The target was the oxoglutarate dehydrogenase inhibitor from Actinomycetota, with this sequence: MSENSGNSGSLDPQVETTSVFRADLLKEMESSAGSDASATSADNLPAGAGLLVVKRGPNAGARFLLDQETTSAGRHPESDIFLDDVTVSRRHAEFRRTEDGGYEVVDVGSLNGTYVNREPRNSQVLTTGDEIQIGKFRLVFLASPNN

The starting design was a 65-residue minibinder: SPRRYERVFRRIARRLGARVRRSRRRGALRLAFRSPQARMRLIVYGQDVWVVVKDADGNEEARLL

Structure prediction before any mutation:
């Protein structure tokens, strides 16, 4: 007696996903330029900005631009940096601009702690190459060279 | 030109039914909007323009235009 999977088993090559939608929006913005935009590094970051790059995990290579006074990181969907894993607290850490134009990471009461270069920290001023661990996520910080 | 990117950004916001918020901080003009399908930011610093898109799953990508 029956299969209910016969009509649902085919692939739909036109199924739109959120990643395709995101890519289409980026392409729409890029196509309005007179030339190709090709920067994939920290070299063109605005003054006072930073970049976080996911080093390992299902979203390895993902980039988060730090350009605000405070950038939240956590498992809450409204977090600026949304890290969807049970090892991440809903409100886990914040990246805060320092007085001298850099960034620091501040743990805001996480259950599992925040680590910088394998050391647990309540807060830490970041420099290029610092590795931040929030739950299972490992991120590398790059400061803007245009400061 | 940065004005062209601002016009395209506002067109996308209108298509998605979202209001654009504007601010200026640390020498950069920032535009942002939120919709159920995506959150977007445009950062204009001198002649450099960054766009950031966060999709409904929370995955984010930044691009220099």
């Amino acid at each position: 007696m029956s299969e209910n999977s016969g009509n649902s088993g085919s692939l739909d090559p036109q199924v739109e996903t959120t990643s395709v939608f995101r890519a289409d929006l980026l392409k729409e913005m890029e196509s309005s330029a007179g030339s190709d935009a090709s920067a994939t590094s920290a070299d063109n970051l605005p003054a006072g900005a930073g970049l976080l790059v996911v080093k390992r995990g299902p979203n390895a290579g993902a980039r988060f631009l730090l350009d605000q006074e405070t950038t939240s990181a956590g498992r809450h969907p409204e977090s600026d940096i949304f890290l969807d894993d049970v090892t991440v607290s809903r409100r886990h850490a914040e990246f805060r601009r320092t007085e001298d134009g850099g960034y620091e990471v501040v743990d805001v009461g996480s259950l599992n702690g925040t680590y910088v270069n394998r050391e647990p920290r309540n807060s830490q001023v970041l420099t290029t190459g610092d590795e931040i661990q929030i739950g299972k996520f490992r991120l590398v910080f790059l400061a803007s060279p245009n400061n | 030109s940065p004005r062209r990117y601002e016009r395209v950004f506002r067109r996308i916001a209108r298509r998605l039914g979202a209001r654009v918020r504007r601010s200026r901080r640390r020498g950069a003009l920032r535009l942002a909007f939120r919709s159920p399908q995506a959150r977007m930011r445009l950062i204009v610093y001198g002649q450099d323009v960054w766009v950031v898109v966060k999709d409904a799953d929370g995955n984010e990508e930044a691009r220099l235009l």

The site included a helical stretch of the target from Thr18 to Ser32, a loop around Asn44 and Pro46, and a strand running from Arg63 toward Asp67. The starting design had no reliably modelled position on the target. All structures and binding effects here were computed, and none was measured in an experiment.

## Trial 1: Arg4 to Ala

Mutating Arg4 to Ala had no appreciable predicted effect on binding. It removed a long, positive side chain from the binder's first helix, but the binding mode remained unresolved and the mutation was left out.

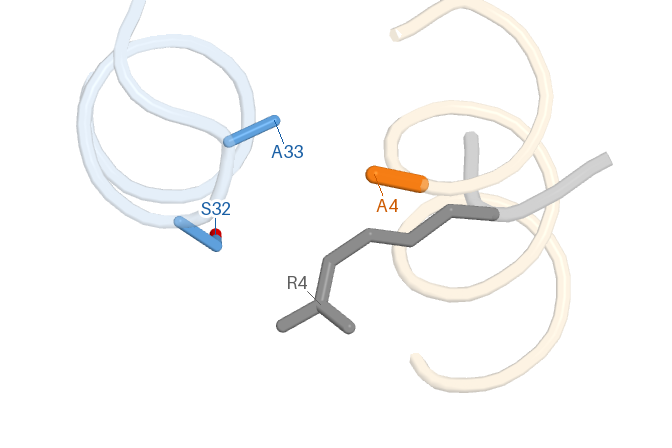
Arg4 to Ala with target Ser32 and Ala33, showing the old side chain in gray, the new one in orange and target residues in blue. Throughout, dashed lines are the polar contacts of just the one model drawn; the discussion ignores those that don't recur across predictions.

## Trial 2: Leu64 to Gln

Compared with the starting design, Leu64 to Gln ranked about equally for predicted binding. A polar amide replaced a hydrophobic side chain on the binder's fifth strand, with no dependable contacts either way. Leu64 stayed.

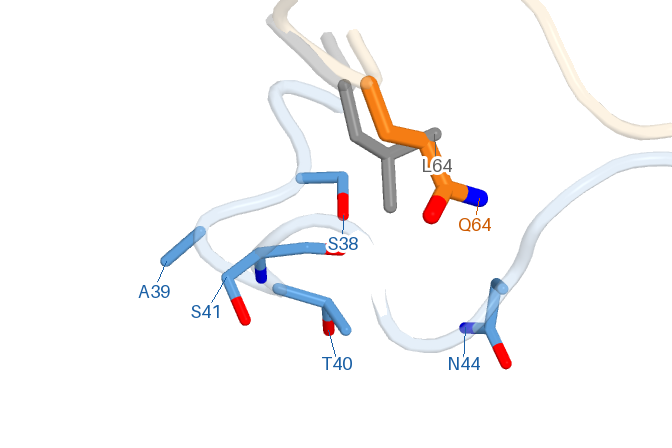
Leu64 to Gln with target Ser38 through Ser41 and Asn44.

## Trial 3: Tyr5 to Trp and Trp50 to Met

Together, Tyr5 to Trp and Trp50 to Met were roughly neutral for predicted affinity. The pair enlarged a ring on the first helix and removed one from the fourth strand. The binder still had no settled position, and neither mutation was kept.

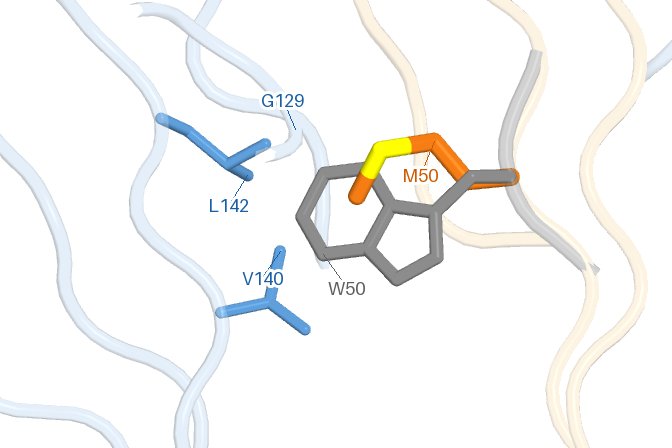
Trp50 to Met with target Gly129, Val140 and Leu142, the old binder laid onto the new pose.

## Trial 4: Met40 to Ile

With Met40 changed to Ile, the binder was expected to bind worse. Isoleucine is branched and less flexible than methionine, but there were no trustworthy contacts to show why this mattered on the third strand. Met40 stayed.

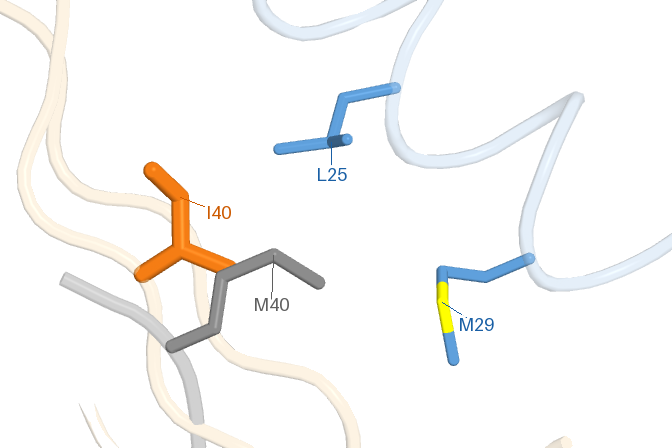
Met40 to Ile with target Leu25 and Met29.

## Trial 5: Ile12 to Gln and Arg34 to Leu

The predicted effect of Ile12 to Gln with Arg34 to Leu was unfavorable. One made the first helix more polar and the other took a charge off the second strand. Without a resolved interface, neither could be singled out, and both were dropped.

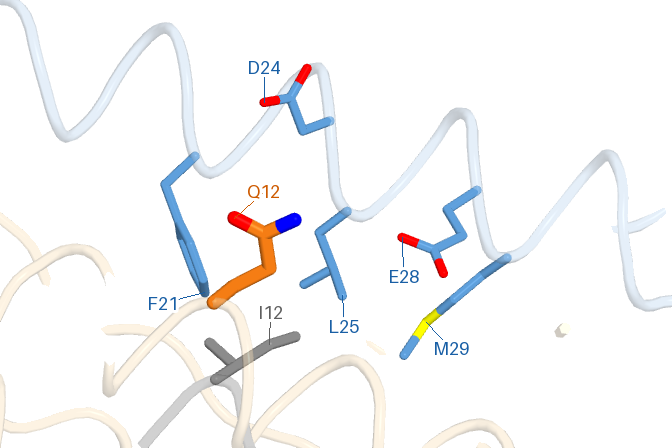
Ile12 to Gln with target Phe21, Asp24, Leu25, Glu28 and Met29.

## Trial 6: Arg4 to Ala and Asn59 to His

Against the starting design, Arg4 to Ala with Asn59 to His ranked higher for predicted binding. The binder now had a well-defined pose. His59, on the fifth strand, lay against target Phe82 and made a backbone hydrogen bond to target Arg22, while Ala4 only grazed target Ser32 and Ala33.

Ring-to-ring packing may have helped anchor the binder. Ala4 alone had done little, which pointed toward His59, although histidine was never tested separately. This variant became the working design.

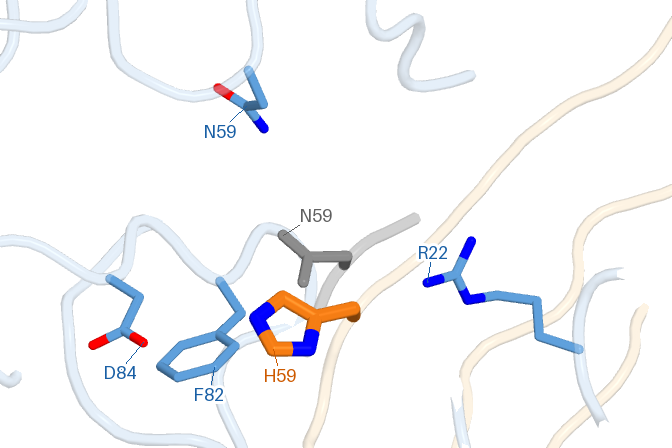
Binder Asn59 to His with the target's Arg22, Asn59, Phe82 and Asp84.

## Trial 7: Asp48 to Ile

The Asp48 to Ile mutation left predicted affinity about the same. On the fourth strand, aspartate had both hydrogen-bonded to and rested against target Asn44. Isoleucine kept only the packing, so the hydrogen bond appeared dispensable here. The working design retained Asp48.

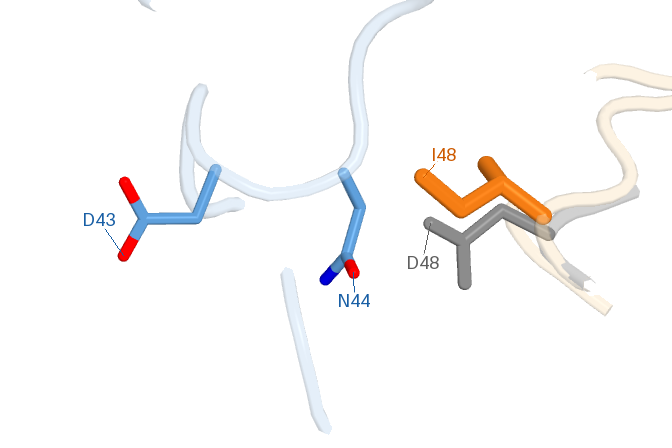
Asp48 to Ile with target Asp43 and Asn44.

## Trial 8: Glu60 to Arg

With Glu60 changed to Arg, the binder was predicted to bind worse. Glutamate, on the fifth strand, had packed against target Phe64, whereas the variant could not be placed reliably. The charge reversal may have been unwelcome near target Asp80 and the binder's many other arginines, but the contacts did not establish a cause. Glu60 stayed.

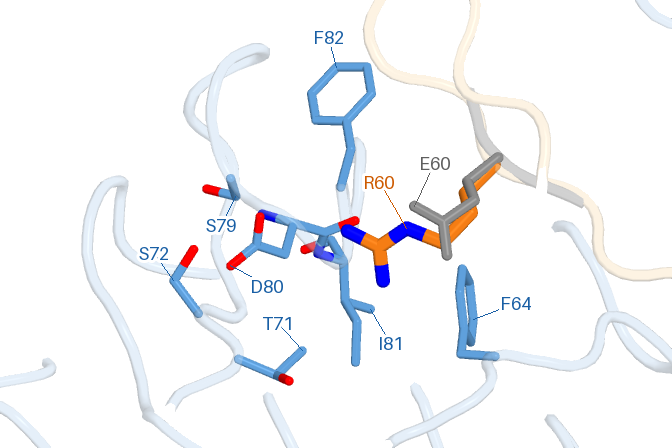
Glu60 to Arg with target Phe64, Ser79, Asp80 and Phe82, the variant laid onto the earlier design's pose.

## Trial 9: Arg30 to Tyr

Arg30 to Tyr had a favorable predicted effect on binding. On the second strand, a salt bridge to target Asp67 gave way to a hydrogen bond with the same residue, while binder His59 lost its backbone bond to target Arg22.

Tyrosine can offer a carboxylate a hydroxyl from a stiffer side chain, which may have suited this spot better than flexible arginine. Tyr30 joined the working design.

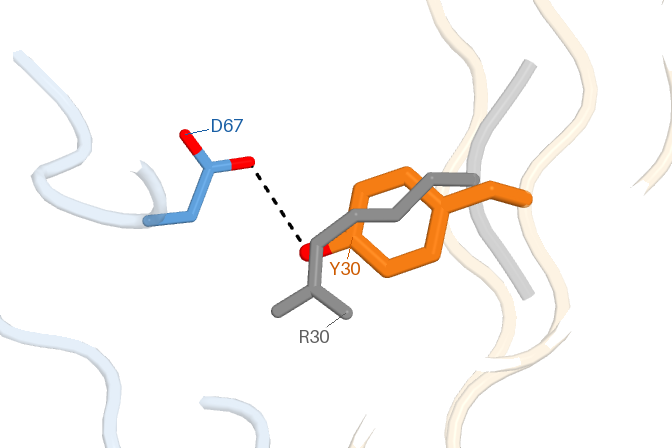
Arg30 to Tyr with target Asp67.

## Trial 10: Tyr45 to Lys and Ala62 to Ser

Next to the working design, Tyr45 to Lys with Ala62 to Ser ranked far lower for predicted binding. Tyr45, on the third strand, had covered target Pro46, Ala47 and Asn146. Ala62, on the fifth, had just brushed target Arg63 and Leu65.

The variant had no stable modelled placement. Losing an aromatic face against proline was a plausible cause, but the two mutations were not separated. Both were discarded.

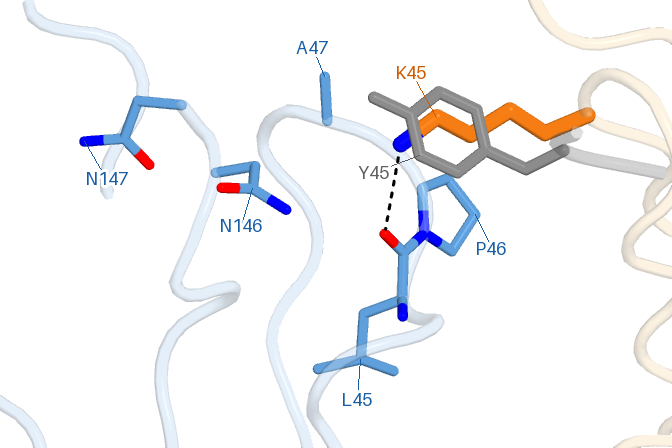
Tyr45 to Lys with target Leu45, Pro46, Ala47, Asn146 and Asn147.

## Trial 11: Leu64 to Gln

Made in the current working design, Leu64 to Gln sharply reduced predicted affinity. Glutamine touched target Asn44, as leucine had, but other contacts disappeared. Binder Asp48 lost its hydrogen bond to that asparagine, Trp50 no longer packed against it, and Tyr30 lost its bond to target Asp67.

The cost therefore seemed to come through the surrounding residues. Leu64 stayed.

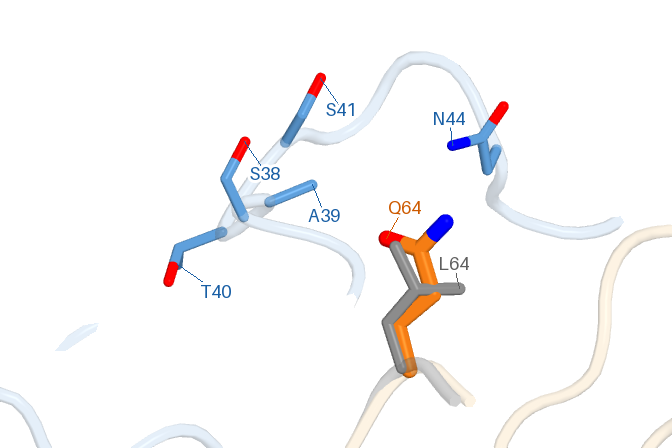
Leu64 to Gln with target Ser38 through Ser41 and Asn44.

## Trial 12: Val53 to Tyr and Leu64 to Met

Carrying Val53 to Tyr and Leu64 to Met, the binder was expected to bind much worse. Val53, on the fourth strand, had sat against target Arg22 and Leu26, and Leu64 against target Asn44. The variant's pose was uncertain. Tyrosine may have been too bulky beside the target helix, though methionine could also have contributed. Neither was kept.

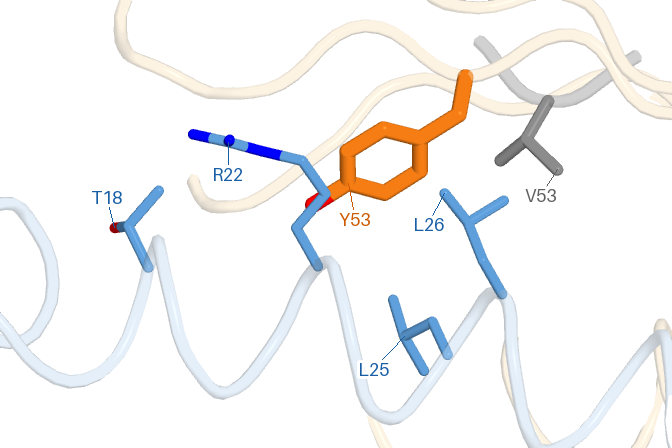
Val53 to Tyr with target Thr18, Arg22, Leu25 and Leu26.

## Trial 13: Asp48 to Glu and Val52 to Phe

The predicted effect of Asp48 to Glu with Val52 to Phe was strongly unfavorable. Both mutations lengthened fourth-strand side chains already in contact, Asp48 with target Asn44 and Val52 with target Leu65. No convincing pose remained. Crowding by phenylalanine was one possibility, but the pair was only tested together, and both were dropped.

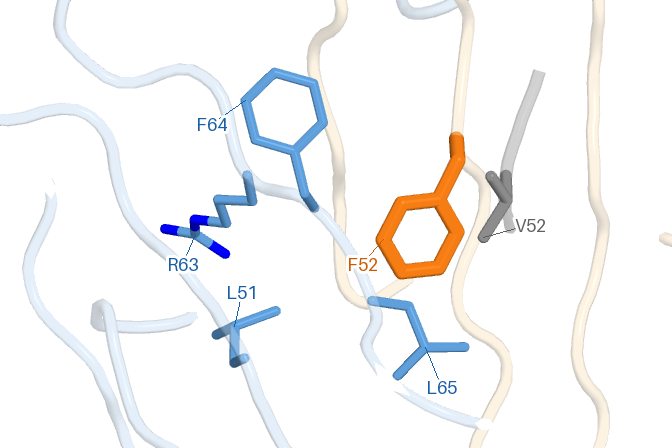
Val52 to Phe with target Leu51, Arg63, Phe64 and Leu65.

## Trial 14: Glu61 to Tyr

Compared with the working design, Glu61 to Tyr ranked lower for predicted binding. Tyrosine preserved the fifth strand's packing against target Leu26 but gave up the salt bridge to target Arg22. That suggested the negative charge mattered more than added bulk. Glu61 stayed.

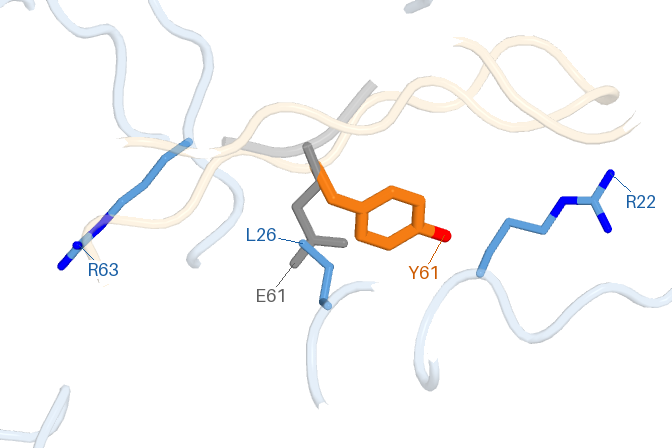
Glu61 to Tyr with target Arg22, Leu26 and Arg63.

## Trial 15: Asp48 to Ile and Leu64 to Gln

Together, Asp48 to Ile and Leu64 to Gln greatly enhanced predicted affinity. Ile48 gave up the hydrogen bond to target Asn44 but spread its packing across target Asn44, Leu45 and Pro46. Gln64 still touched that asparagine. Elsewhere, binder Met40 gained contact with target Leu25, while Trp50 stopped packing on target Asn44.

Ile48 alone had been neutral in an earlier design, and Gln64 alone had been very costly in this one. Glutamine's effect thus depended on position 48, perhaps because a hydrophobic side chain there let the target loop settle differently. Both entered the working design.

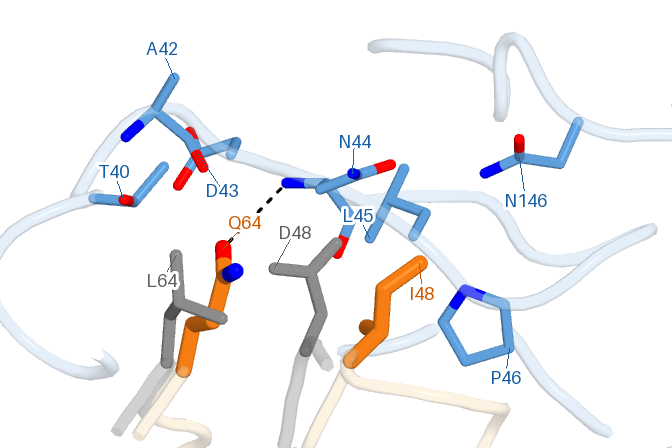
Leu64 to Gln and Asp48 to Ile with target Thr40, Ala42 through Pro46, and Asn146.

## Trial 16: Tyr30 to Phe and Ile43 to Thr

With Tyr30 to Phe and Ile43 to Thr, the binder was predicted to bind far worse. Tyr30 lost the hydroxyl that had bonded to target Asp67, and third-strand Ile43, which had packed on target Pro46 and Leu65, became smaller and more polar.

The binder shifted. Phe30 met target Thr128, and Thr43 made only glancing contact with target Thr128 and Leu142. Binder Arg25 moved from the backbone of target Asp67 to a salt bridge with target Asp130, and Arg26 from target Arg97 to Asn117. These new contacts apparently did not compensate. Either mutation could have driven the shift, and neither was kept.

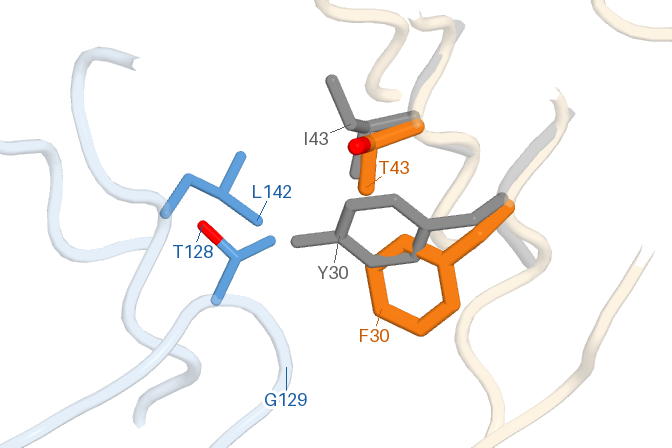
Ile43 to Thr and Tyr30 to Phe with target Thr128, Gly129 and Leu142, the old binder laid onto the new pose.

## The final design

The best design came from trial 15 and carried Ala4, Tyr30, Ile48, His59 and Gln64. It had a confidently modelled interface and ranked far above the start for predicted binding.

Its sequence was: SPRAYERVFRRIARRLGARVRRSRRRGALYLAFRSPQARMRLIVYGQIVWVVVKDADGHEEARQL

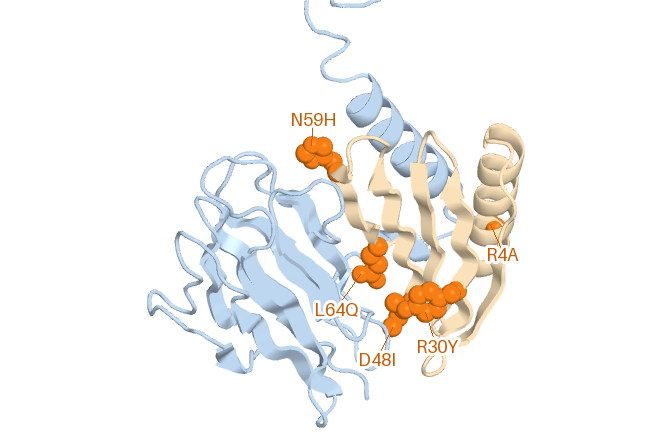
The whole final complex, with the target in pale blue, the binder in pale orange and side chains that differ from the start as orange spheres.

## What this target wants

The predictions favored a hydrophobic core. Binder Ile43, Tyr45, Ile48, Trp50 and Val52 covered the patch around target Leu45, Pro46 and Leu65, with Ile48 and Gln64 working as a pair beside target Asn44. Binder Tyr5, Val8, Phe9, Ile12, Met40 and Val53 lined the target helix around Leu25, Leu26 and Met29.

Around that core, the models favored tyrosine at binder position 30 for target Asp67, an acid at 61 for target Arg22, and probably histidine at 59 against target Phe82. Salt bridges from binder Arg11 and Arg15 to target Glu28, Arg41 to target Asp67, Asp55 to target Arg22, and Arg63 to target Glu30 were also present but untested.

The predictions argued against Ile40, Arg60, Tyr61, and Gln64 while Asp48 remained. Less certainly, because these came in paired mutations, they disfavored large rings at binder positions 52 and 53, polar side chains at 12 and 43, lysine at 45, and removing the Tyr30 hydroxyl.